# Reading an antibody interface on the exodeoxyribonuclease 7 small subunit

The binder covered a mostly helical, highly charged surface of the exodeoxyribonuclease 7 small subunit from unclassified Gemmatimonadota. All structures, and all reported gains, losses and neutral effects, were computational estimates rather than measurements.

Target: MAEFSKQLERLEAIVRTLEAEDLDLDEALKLFEEGVERLRVAREQLAQAELKVKKVLEIETPTSSSPPPPPAPPGDR

Starting antibody Fv: VH: EVQLQESGPGLVKPSQSLSLTCTVTGYSISGRRFWNWLRQLPGNKLEWMGYIDSSDRTEYNPSLKRRISITRDTSKNQFFLQLNSVTTEDTATYYCARIKSGTTGTFDYWGQGTSVTVSS VL: DIQMTQTTSSLSASLGDRVTISCRASQDIEKYLNWYQQKPDGTVKLLIYYASKLESGVPSRFSGSGSGTDYSLTISNLDQDDIATYFCQQGFTIPATFGGGTKLEIK

Co-folded model of the target and the binder:
């Protein structure tokens, strides 16, 4: 998750530069190419987080288990 | 040659607002650039405060977000800093600066700086 | 926020010497590292950007290097005009953040 936040923060800086500056083609292409790579990495990080959530859900809903886990999720304070 | 020059009062009382002007010569602030305010606090602590772009969009340092406003007047080729509710911790040298084209945060031109003291 | 650290706050050297000023980032900033010279009168000038690129009009005796979290500025053949405080700064993410500066004195 820290790596995901890093990619998004860097992407934000890149996008603001691309939107606001009058860049020549070489400058724009360099930033765009970096942005595409940042997006690819961010999507990969999201996919790994989704897989971890699936594994947690499979543990909490076993195929042969009779009771579901108690519903007391943390997070609402 | 691009030149930036800060101006404004050197002394501001606590709880009041600090207002500074950056005058730009040699380049139109209507051009597609980022126009920044920075400050140097005691102990060589340089801090980026925020910018305004050619579409009047602003970004502010989260540490200042509720107190800072950056605006511009393209007819005078000037942009402005307003920092509200100042305390003695806002005593600093204030700089305006421009971001270098094609970079995400490189400051290629700086003003000479203006000293501001916040004191009763 | 990315913290920038210059552990050496002051440095003393002789005319003609070669000195190296170090800078460390709290995370990988991928060479988005700039160096600035602040003269005693408070004026600030960009020296190096993207870790190693020399800004136009800056003497070639200034050079920068580094990657990842560790960066350095080297000043060769020190001149009286090099009396200044040198700051590193990351331009990788918003907000831009600066090191605490290294004051260079010529003895």
């Amino acid at each position: 998750m820290a790596e995901f936040s890093k990619q998004l923060e860097r992407l934000e800086a890149i996008v603001r530069t691309l939107e606001a500056e009058d860049l020549d083609l070489d400058e724009a292409l360099k930033l765009f190419e970096e942005g595409v790579e940042r997006l690819r990495v961010a999507r990969e990080q999201l996919a790994q987080a989704e897989l971890k959530v699936k594994k947690v859900l499979e543990i909490e809903t076993p195929t042969s288990s009779s009771p579901p886990p108690p519903p007391a999720p943390p997070g609402d304070r | 040659e691009v030149q930036l020059q800060e101006s404004g009062p050197g002394l501001v009382k606590p709880s009041q607002s600090l207002s500074l002007t950056c005058t730009v010569t040699g380049y139109s602030i209507s051009g597609r650039r980022f126009w920044n305010w920075l400050r140097q606090l005691p102990g060589n602590k340089l801090e980026w405060m925020g910018y305004i772009d050619s579409s009047d969009r602003t970004e502010y340092n989260p540490s200042l977000k509720r107190r800072i406003s950056i605006t511009r007047d393209t007819s005078k080729n000037q942009f402005f800093l307003q920092l509200n509710s100042v305390t003695t911790e806002d005593t600093a040298t204030y700089y305006c600066a421009r971001i270098k084209s094609g970079t995400t945060g490189t400051f290629d031109y700086w003003g000479q700086g203006t000293s501001v003291t916040v004191s009763s | 926020d990315i913290q920038m650290t210059q552990t050496t706050s002051s440095l003393s050297a002789s005319l003609g010497d070669r000195v190296t000023i170090s800078c460390r980032a709290s995370q990988d900033i991928e060479k988005y590292l700039n160096w600035y010279q602040q003269k005693p009168d408070g004026t600030v000038k960009l020296l190096i950007y993207y870790a190693s690129k020399l800004e136009s009009g800056v003497p070639s005796r200034f050079s920068g290097s580094g990657s990842g979290t560790d960066y350095s500025l080297t000043i060769s053949n020190l001149d009286q005009d090099d009396i200044a405080t040198y700051f590193c700064q990351q331009g990788f993410t918003i907000p831009a953040t600066f090191g605490g500066g290294t004051k260079l004195e010529i003895k």

Binder residues are marked HC (heavy chain) or LC (light chain), and unmarked residues are the target's. Numbering is sequential along each chain. Each candidate was built on and compared with the reference, the best design so far.

## 1. HC Arg32 and LC Lys53

The first candidate had lysine in place of HC Arg32 (CDR-H1), which hydrogen-bonded to the Glu19 backbone, and asparagine in place of LC Lys53 (CDR-L2), which sat near Lys30. The pair was predicted to be neutral and was dropped. Packing on Ala20, Glu21 and Asp22 survived, and losing the hydrogen bond may have offset relief from charge repulsion.

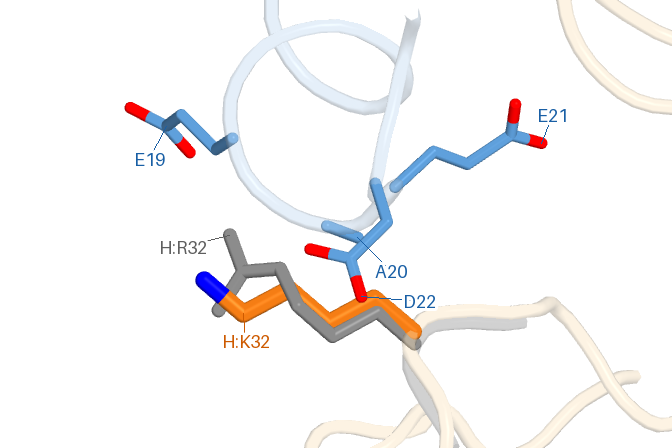
Lysine (orange) in place of HC Arg32 (gray), with target residues Glu19 to Asp22 in blue. Here and below, any dashes link polar atoms that lie close in one sampled model; the description keeps to bonds found in a majority of the models.

## 2. LC Glu30 and LC Tyr32

In CDR-L1, arginine went in place of both LC Glu30, salt-bridged to Lys6 and Arg38, and LC Tyr32, hydrogen-bonded to Arg10 and Glu34. This was predicted to be deleterious. No reliable binding arrangement emerged, plausibly because two added positive charges faced a basic patch.

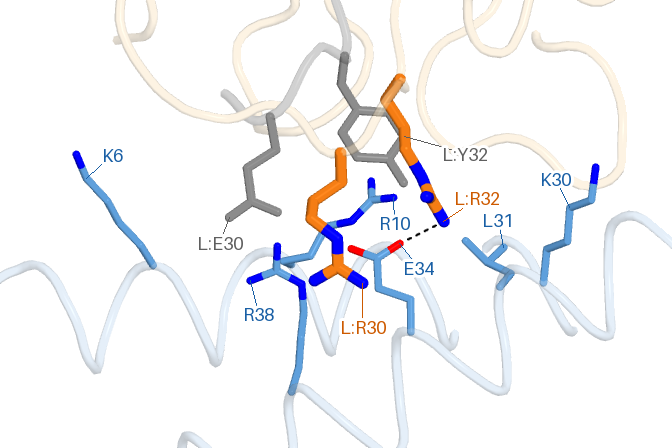
Arginines in place of LC Glu30 and LC Tyr32, with Lys6, Arg10, Glu34 and Arg38.

## 3. HC Phe34, HC Thr103 and HC Thr104

Methionine went in place of HC Phe34 (CDR-H1), which lay against Arg16, Thr17, Ala20 and Glu21. CDR-H3 received serine in place of HC Thr103, a marginal contact, and proline in place of HC Thr104, which hydrogen-bonded to Arg10.

The set was predicted to be tolerated, without displacing the reference. Methionine kept only Ala20 and Glu21, while proline met Thr17 and Leu31, perhaps an even trade.

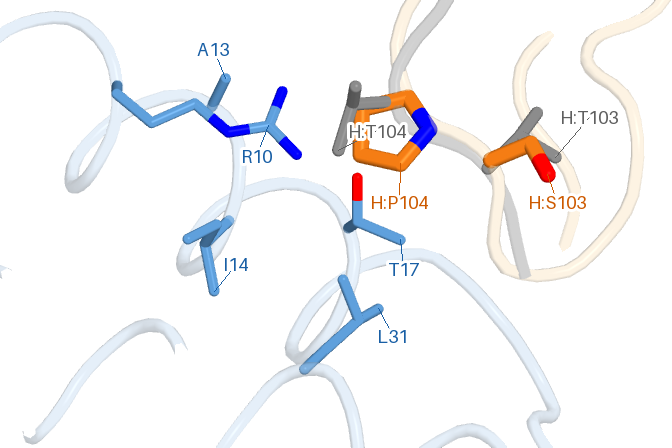
Serine and proline in place of HC Thr103 and HC Thr104, with Arg10, Thr17 and Leu31.

## 4. HC Thr104 and LC Thr93

Proline in place of HC Thr104, which touched Arg10 and Ala13, came with isoleucine in place of LC Thr93 (CDR-L3), which touched Glu9. Predicted to be beneficial, this became the reference.

Proline rested on Thr17, and isoleucine spanned Lys6, Glu9 and Arg10. Charged side chains have nonpolar stems, and covering them may have helped, as may a stiffer CDR-H3.

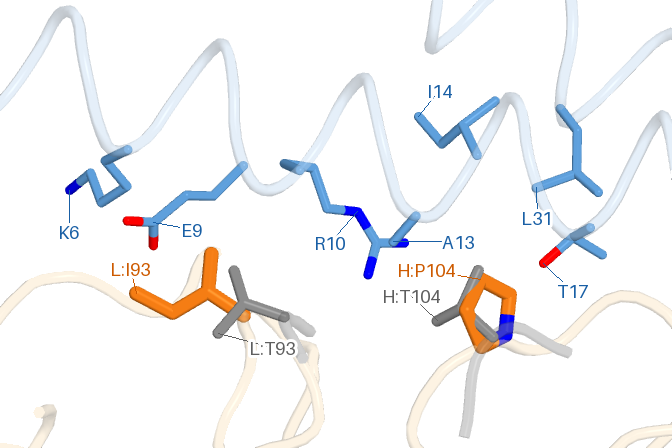
Proline in place of HC Thr104 and isoleucine in place of LC Thr93, with Lys6, Glu9, Arg10 and Thr17.

## 5. HC Tyr51 and LC Asp28

Next came glutamine in place of HC Tyr51 (CDR-H2), which hydrogen-bonded to Arg16, and serine in place of LC Asp28 (CDR-L1), whose backbone bonded to Lys6. The mutations were predicted to be advantageous and were carried forward.

Glutamine only grazed Arg16, serine kept the backbone bond, and LC Gln27 gained a bond to Lys6. These contacts did not clearly explain the gain.

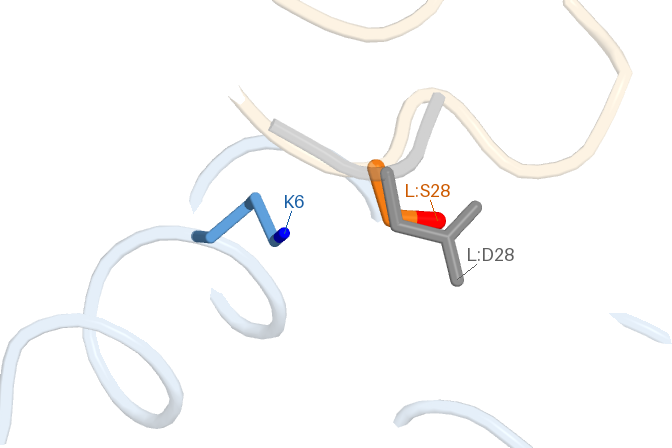
Serine in place of LC Asp28, with Lys6.

## 6. HC Phe34, LC Ser28 and LC Pro95

This candidate had leucine in place of HC Phe34, with its four target neighbors, and aspartate in place of LC Ser28, backbone-bonded to Lys6. It also had leucine in place of LC Pro95 (CDR-L3), which lacked stable contacts. The trio was predicted to be beneficial and became the reference.

HC Leu34 touched only Ala20, LC Asp28 kept the bond, and LC Leu95 stayed clear. Elsewhere, HC Asp53 gained a salt bridge to Arg16, and HC Arg32 a backbone bond to Asp22. The smaller side chain may have let its neighbors settle, though no mutation was tested alone.

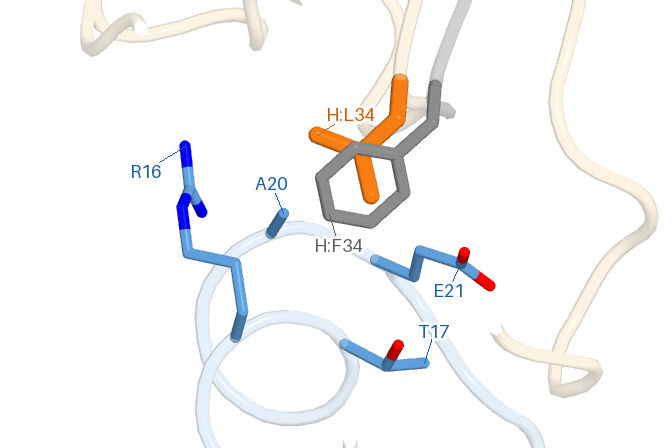
Leucine in place of HC Phe34, with Arg16, Thr17, Ala20 and Glu21.

## 7. HC Asp53 and LC Phe92

Isoleucine in place of HC Asp53 (CDR-H2), salt-bridged to Arg16, accompanied leucine in place of LC Phe92 (CDR-L3), which covered Lys6, Arg10 and Arg38. The prediction was that this would be damaging. The bridge disappeared and leucine fell short of Arg38, and either loss could have been responsible.

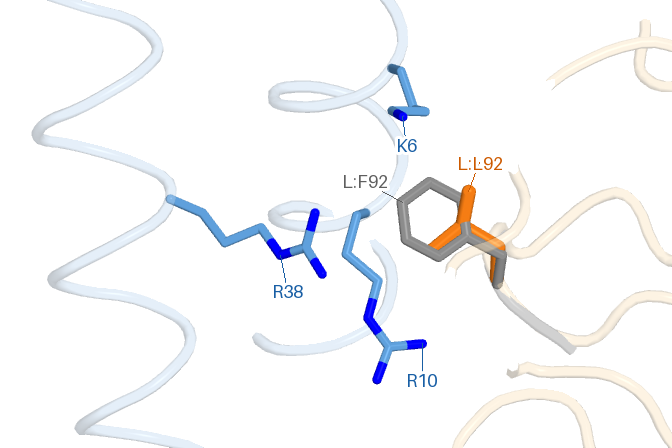
Leucine in place of LC Phe92, with Lys6, Arg10 and Arg38.

## 8. HC Arg57 and HC Gly102

Asparagine went in place of both HC Arg57 (CDR-H2), salt-bridged to Glu19 beside Arg16, and HC Gly102 (CDR-H3), backbone-bonded to Glu21. Together they were predicted to be deleterious.

The Glu19 bridge vanished. HC Asn102 reached Leu23 and Glu27, but HC Ser101 lost its bond to Glu27 and HC Pro104 left Leu31, suggesting a crowded loop.

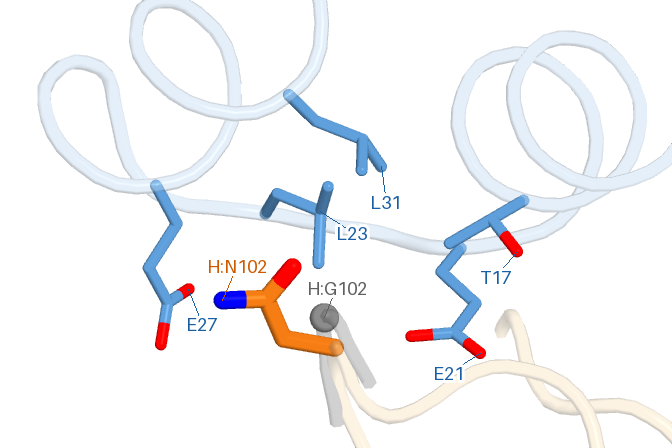
Asparagine in place of HC Gly102, with Glu21, Leu23, Glu27 and Leu31.

## 9. HC Arg57 and LC Ile93

Here glutamate in place of HC Arg57, Glu19's partner, joined threonine in place of LC Ile93, which lay on Glu9. The effect was predicted to be neutral, so the reference stood.

Threonine still touched Glu9, and glutamate made a backbone hydrogen bond with Arg16. Removing a positive charge beside Arg16 may have compensated for lost salt bridges.

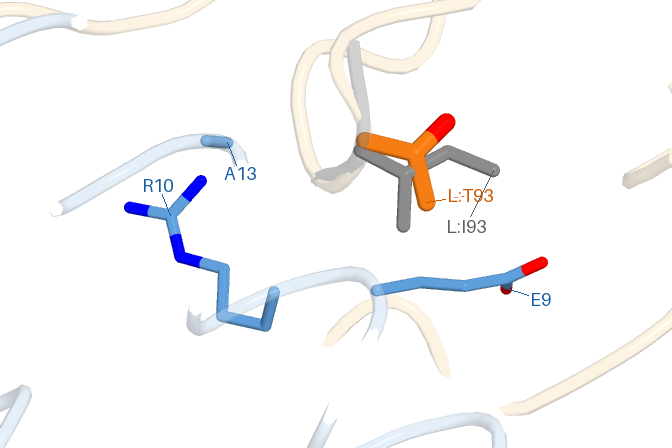
Threonine in place of LC Ile93, with Glu9, Arg10 and Ala13.

## 10. HC Ile99 and LC Gly91

Histidine went in place of HC Ile99 (CDR-H3), which brushed Glu21, and tyrosine in place of LC Gly91 (CDR-L3), backbone-bonded to Arg10. This was predicted to be severely damaging.

The backbone bond persisted and histidine bonded to Glu21, yet CDR-H3 lost contacts with Glu27 and Leu31. The added bulk possibly displaced the loops.

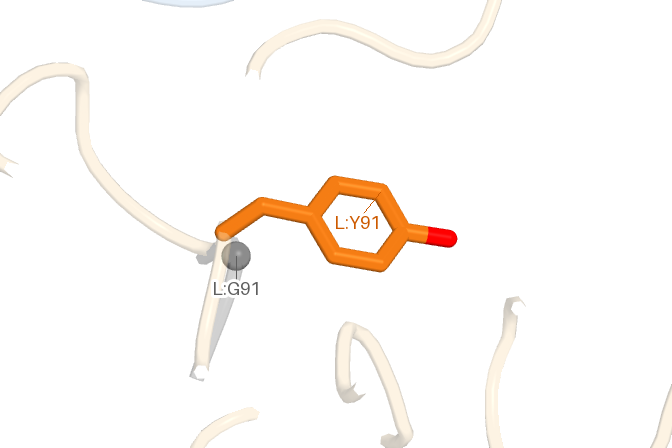
Tyrosine in place of LC Gly91, with no target residue near enough to draw.

## 11. HC Glu59 and LC Glu30

Glycine in place of HC Glu59 (CDR-H2), salt-bridged to Arg16, was paired with glutamine in place of LC Glu30, bridged to Lys6 and Arg38. The candidate was predicted to be deleterious. Glycine hardly reached Arg16, and glutamine offered only a hydrogen bond to Arg38, probably a poor substitute for charge pairing.

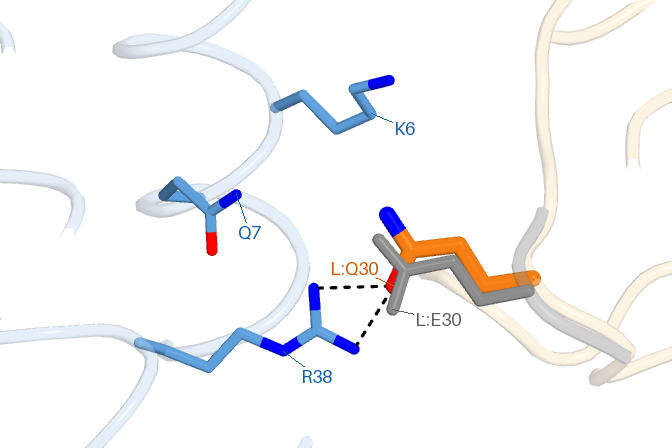
Glutamine in place of LC Glu30, with Lys6, Gln7 and Arg38.

## 12. HC Gly102 and LC Tyr32

Asparagine in place of HC Gly102, backbone-bonded to Glu21, now came with lysine in place of LC Tyr32, bonded to Arg10 and Glu34. A strongly deleterious effect was predicted.

Lysine lost both bonds and put positive charge beside Arg10, while HC Ser101 again lost Glu27. Repulsion and crowding may both have contributed.

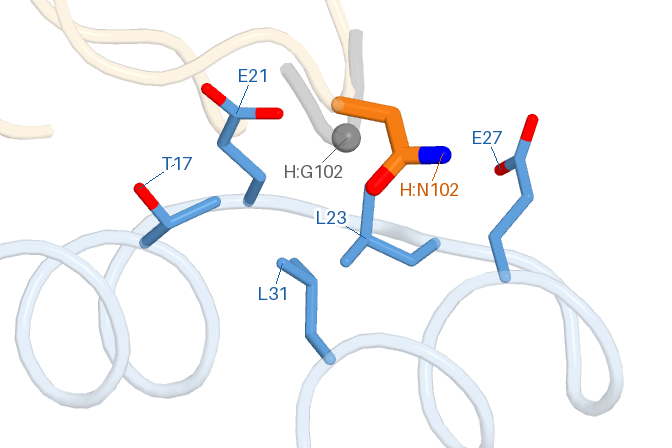
Asparagine in place of HC Gly102, with Glu21, Leu23 and Glu27.

## 13. HC Ser101 and LC Glu30

Leucine went in place of HC Ser101 (CDR-H3), hydrogen-bonded to Glu27, and lysine in place of LC Glu30, the partner of Lys6 and Arg38. These were predicted to be damaging. Leucine traded the bond for packing on Glu21, Leu23 and Glu27, and lysine likely repelled Arg38.

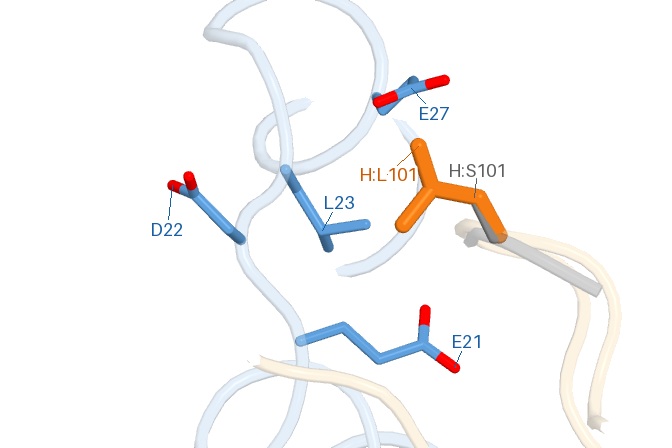
Leucine in place of HC Ser101, with Glu21, Leu23 and Glu27.

## 14. HC Arg32 and HC Gln51

Aspartate in place of HC Arg32, which bonded to the Glu19 and Asp22 backbones, accompanied proline in place of HC Gln51, which grazed Arg16. The combination was predicted to be deleterious. Aspartate lost both bonds and faced the like-charged Asp22. Proline's contact stayed marginal, though it may have strained its strand.

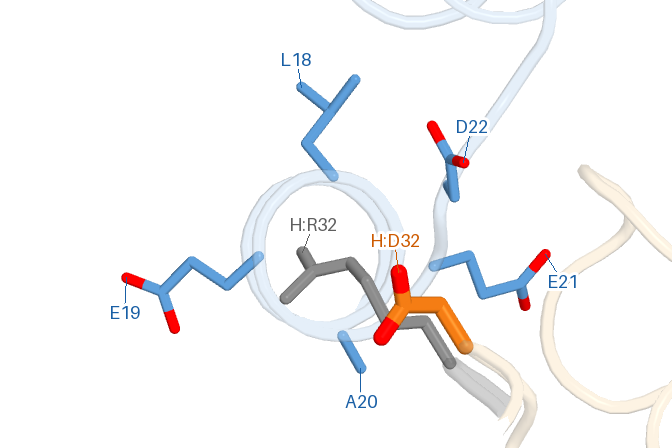
Aspartate in place of HC Arg32, with Leu18 to Asp22.

## 15. HC Ile99 and LC Ile93

Valine went in place of HC Ile99, at the fringe of Glu21, and phenylalanine in place of LC Ile93, on Glu9. The pair was predicted to be tolerated and was not adopted. Valine remained peripheral, and the ring's extra coverage of Lys6 and Arg10 brought no apparent gain.

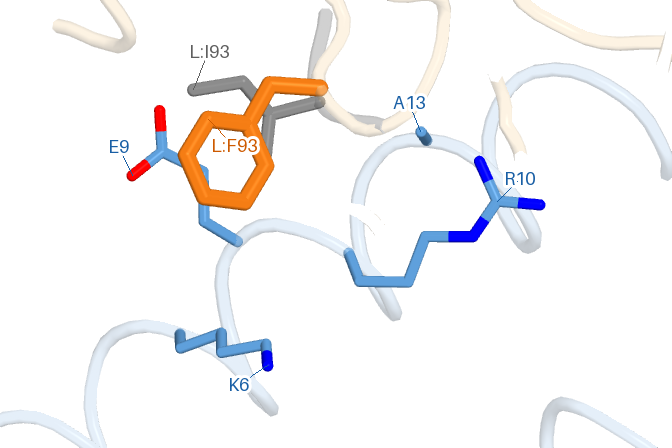
Phenylalanine in place of LC Ile93, with Lys6, Glu9, Arg10 and Ala13.

## The final design and what the target wanted

Candidate 6 was the overall best, predicted to be greatly advantageous over the start, with a confidently modelled interface. It differed by HC Leu34, HC Gln51, HC Pro104, LC Ile93 and LC Leu95.

Final design: VH: EVQLQESGPGLVKPSQSLSLTCTVTGYSISGRRLWNWLRQLPGNKLEWMGQIDSSDRTEYNPSLKRRISITRDTSKNQFFLQLNSVTTEDTATYYCARIKSGTPGTFDYWGQGTSVTVSS VL: DIQMTQTTSSLSASLGDRVTISCRASQDIEKYLNWYQQKPDGTVKLLIYYASKLESGVPSRFSGSGSGTDYSLTISNLDQDDIATYFCQQGFIILATFGGGTKLEIK

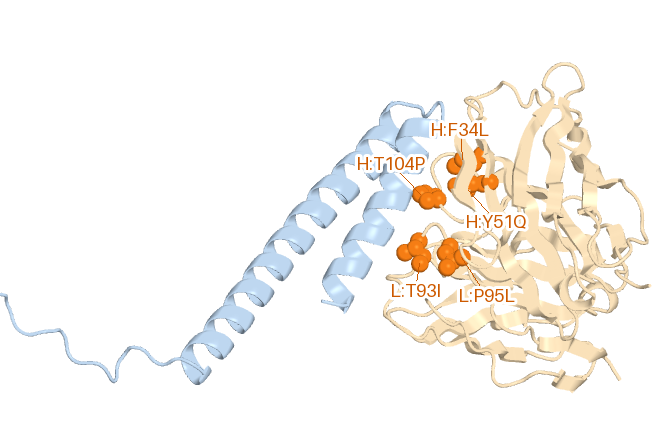
The final complex, with the target pale blue, the binder pale orange and the changed side chains as orange spheres.

Because mutations came in groups, individual assignments remained inferences. The predictions favored acids facing the target's basic residues: LC Glu30 for Lys6 and Arg38, and HC Asp53 and HC Glu59 for Arg16. They favored aromatics at LC 32 and LC 92 around Arg10, and arginine or lysine at HC 32 over the acidic Glu21–Asp22 loop.

Elsewhere they favored compact residues: glycine at LC 91 and HC 102, serine at HC 101 for Glu27, proline at HC 104 against Thr17 and Leu31, and leucine at HC 34 over Ala20. LC 93 accepted varied side chains. The things to avoid were positive charge at LC 30 or LC 32, negative charge at HC 32, and added bulk at either glycine.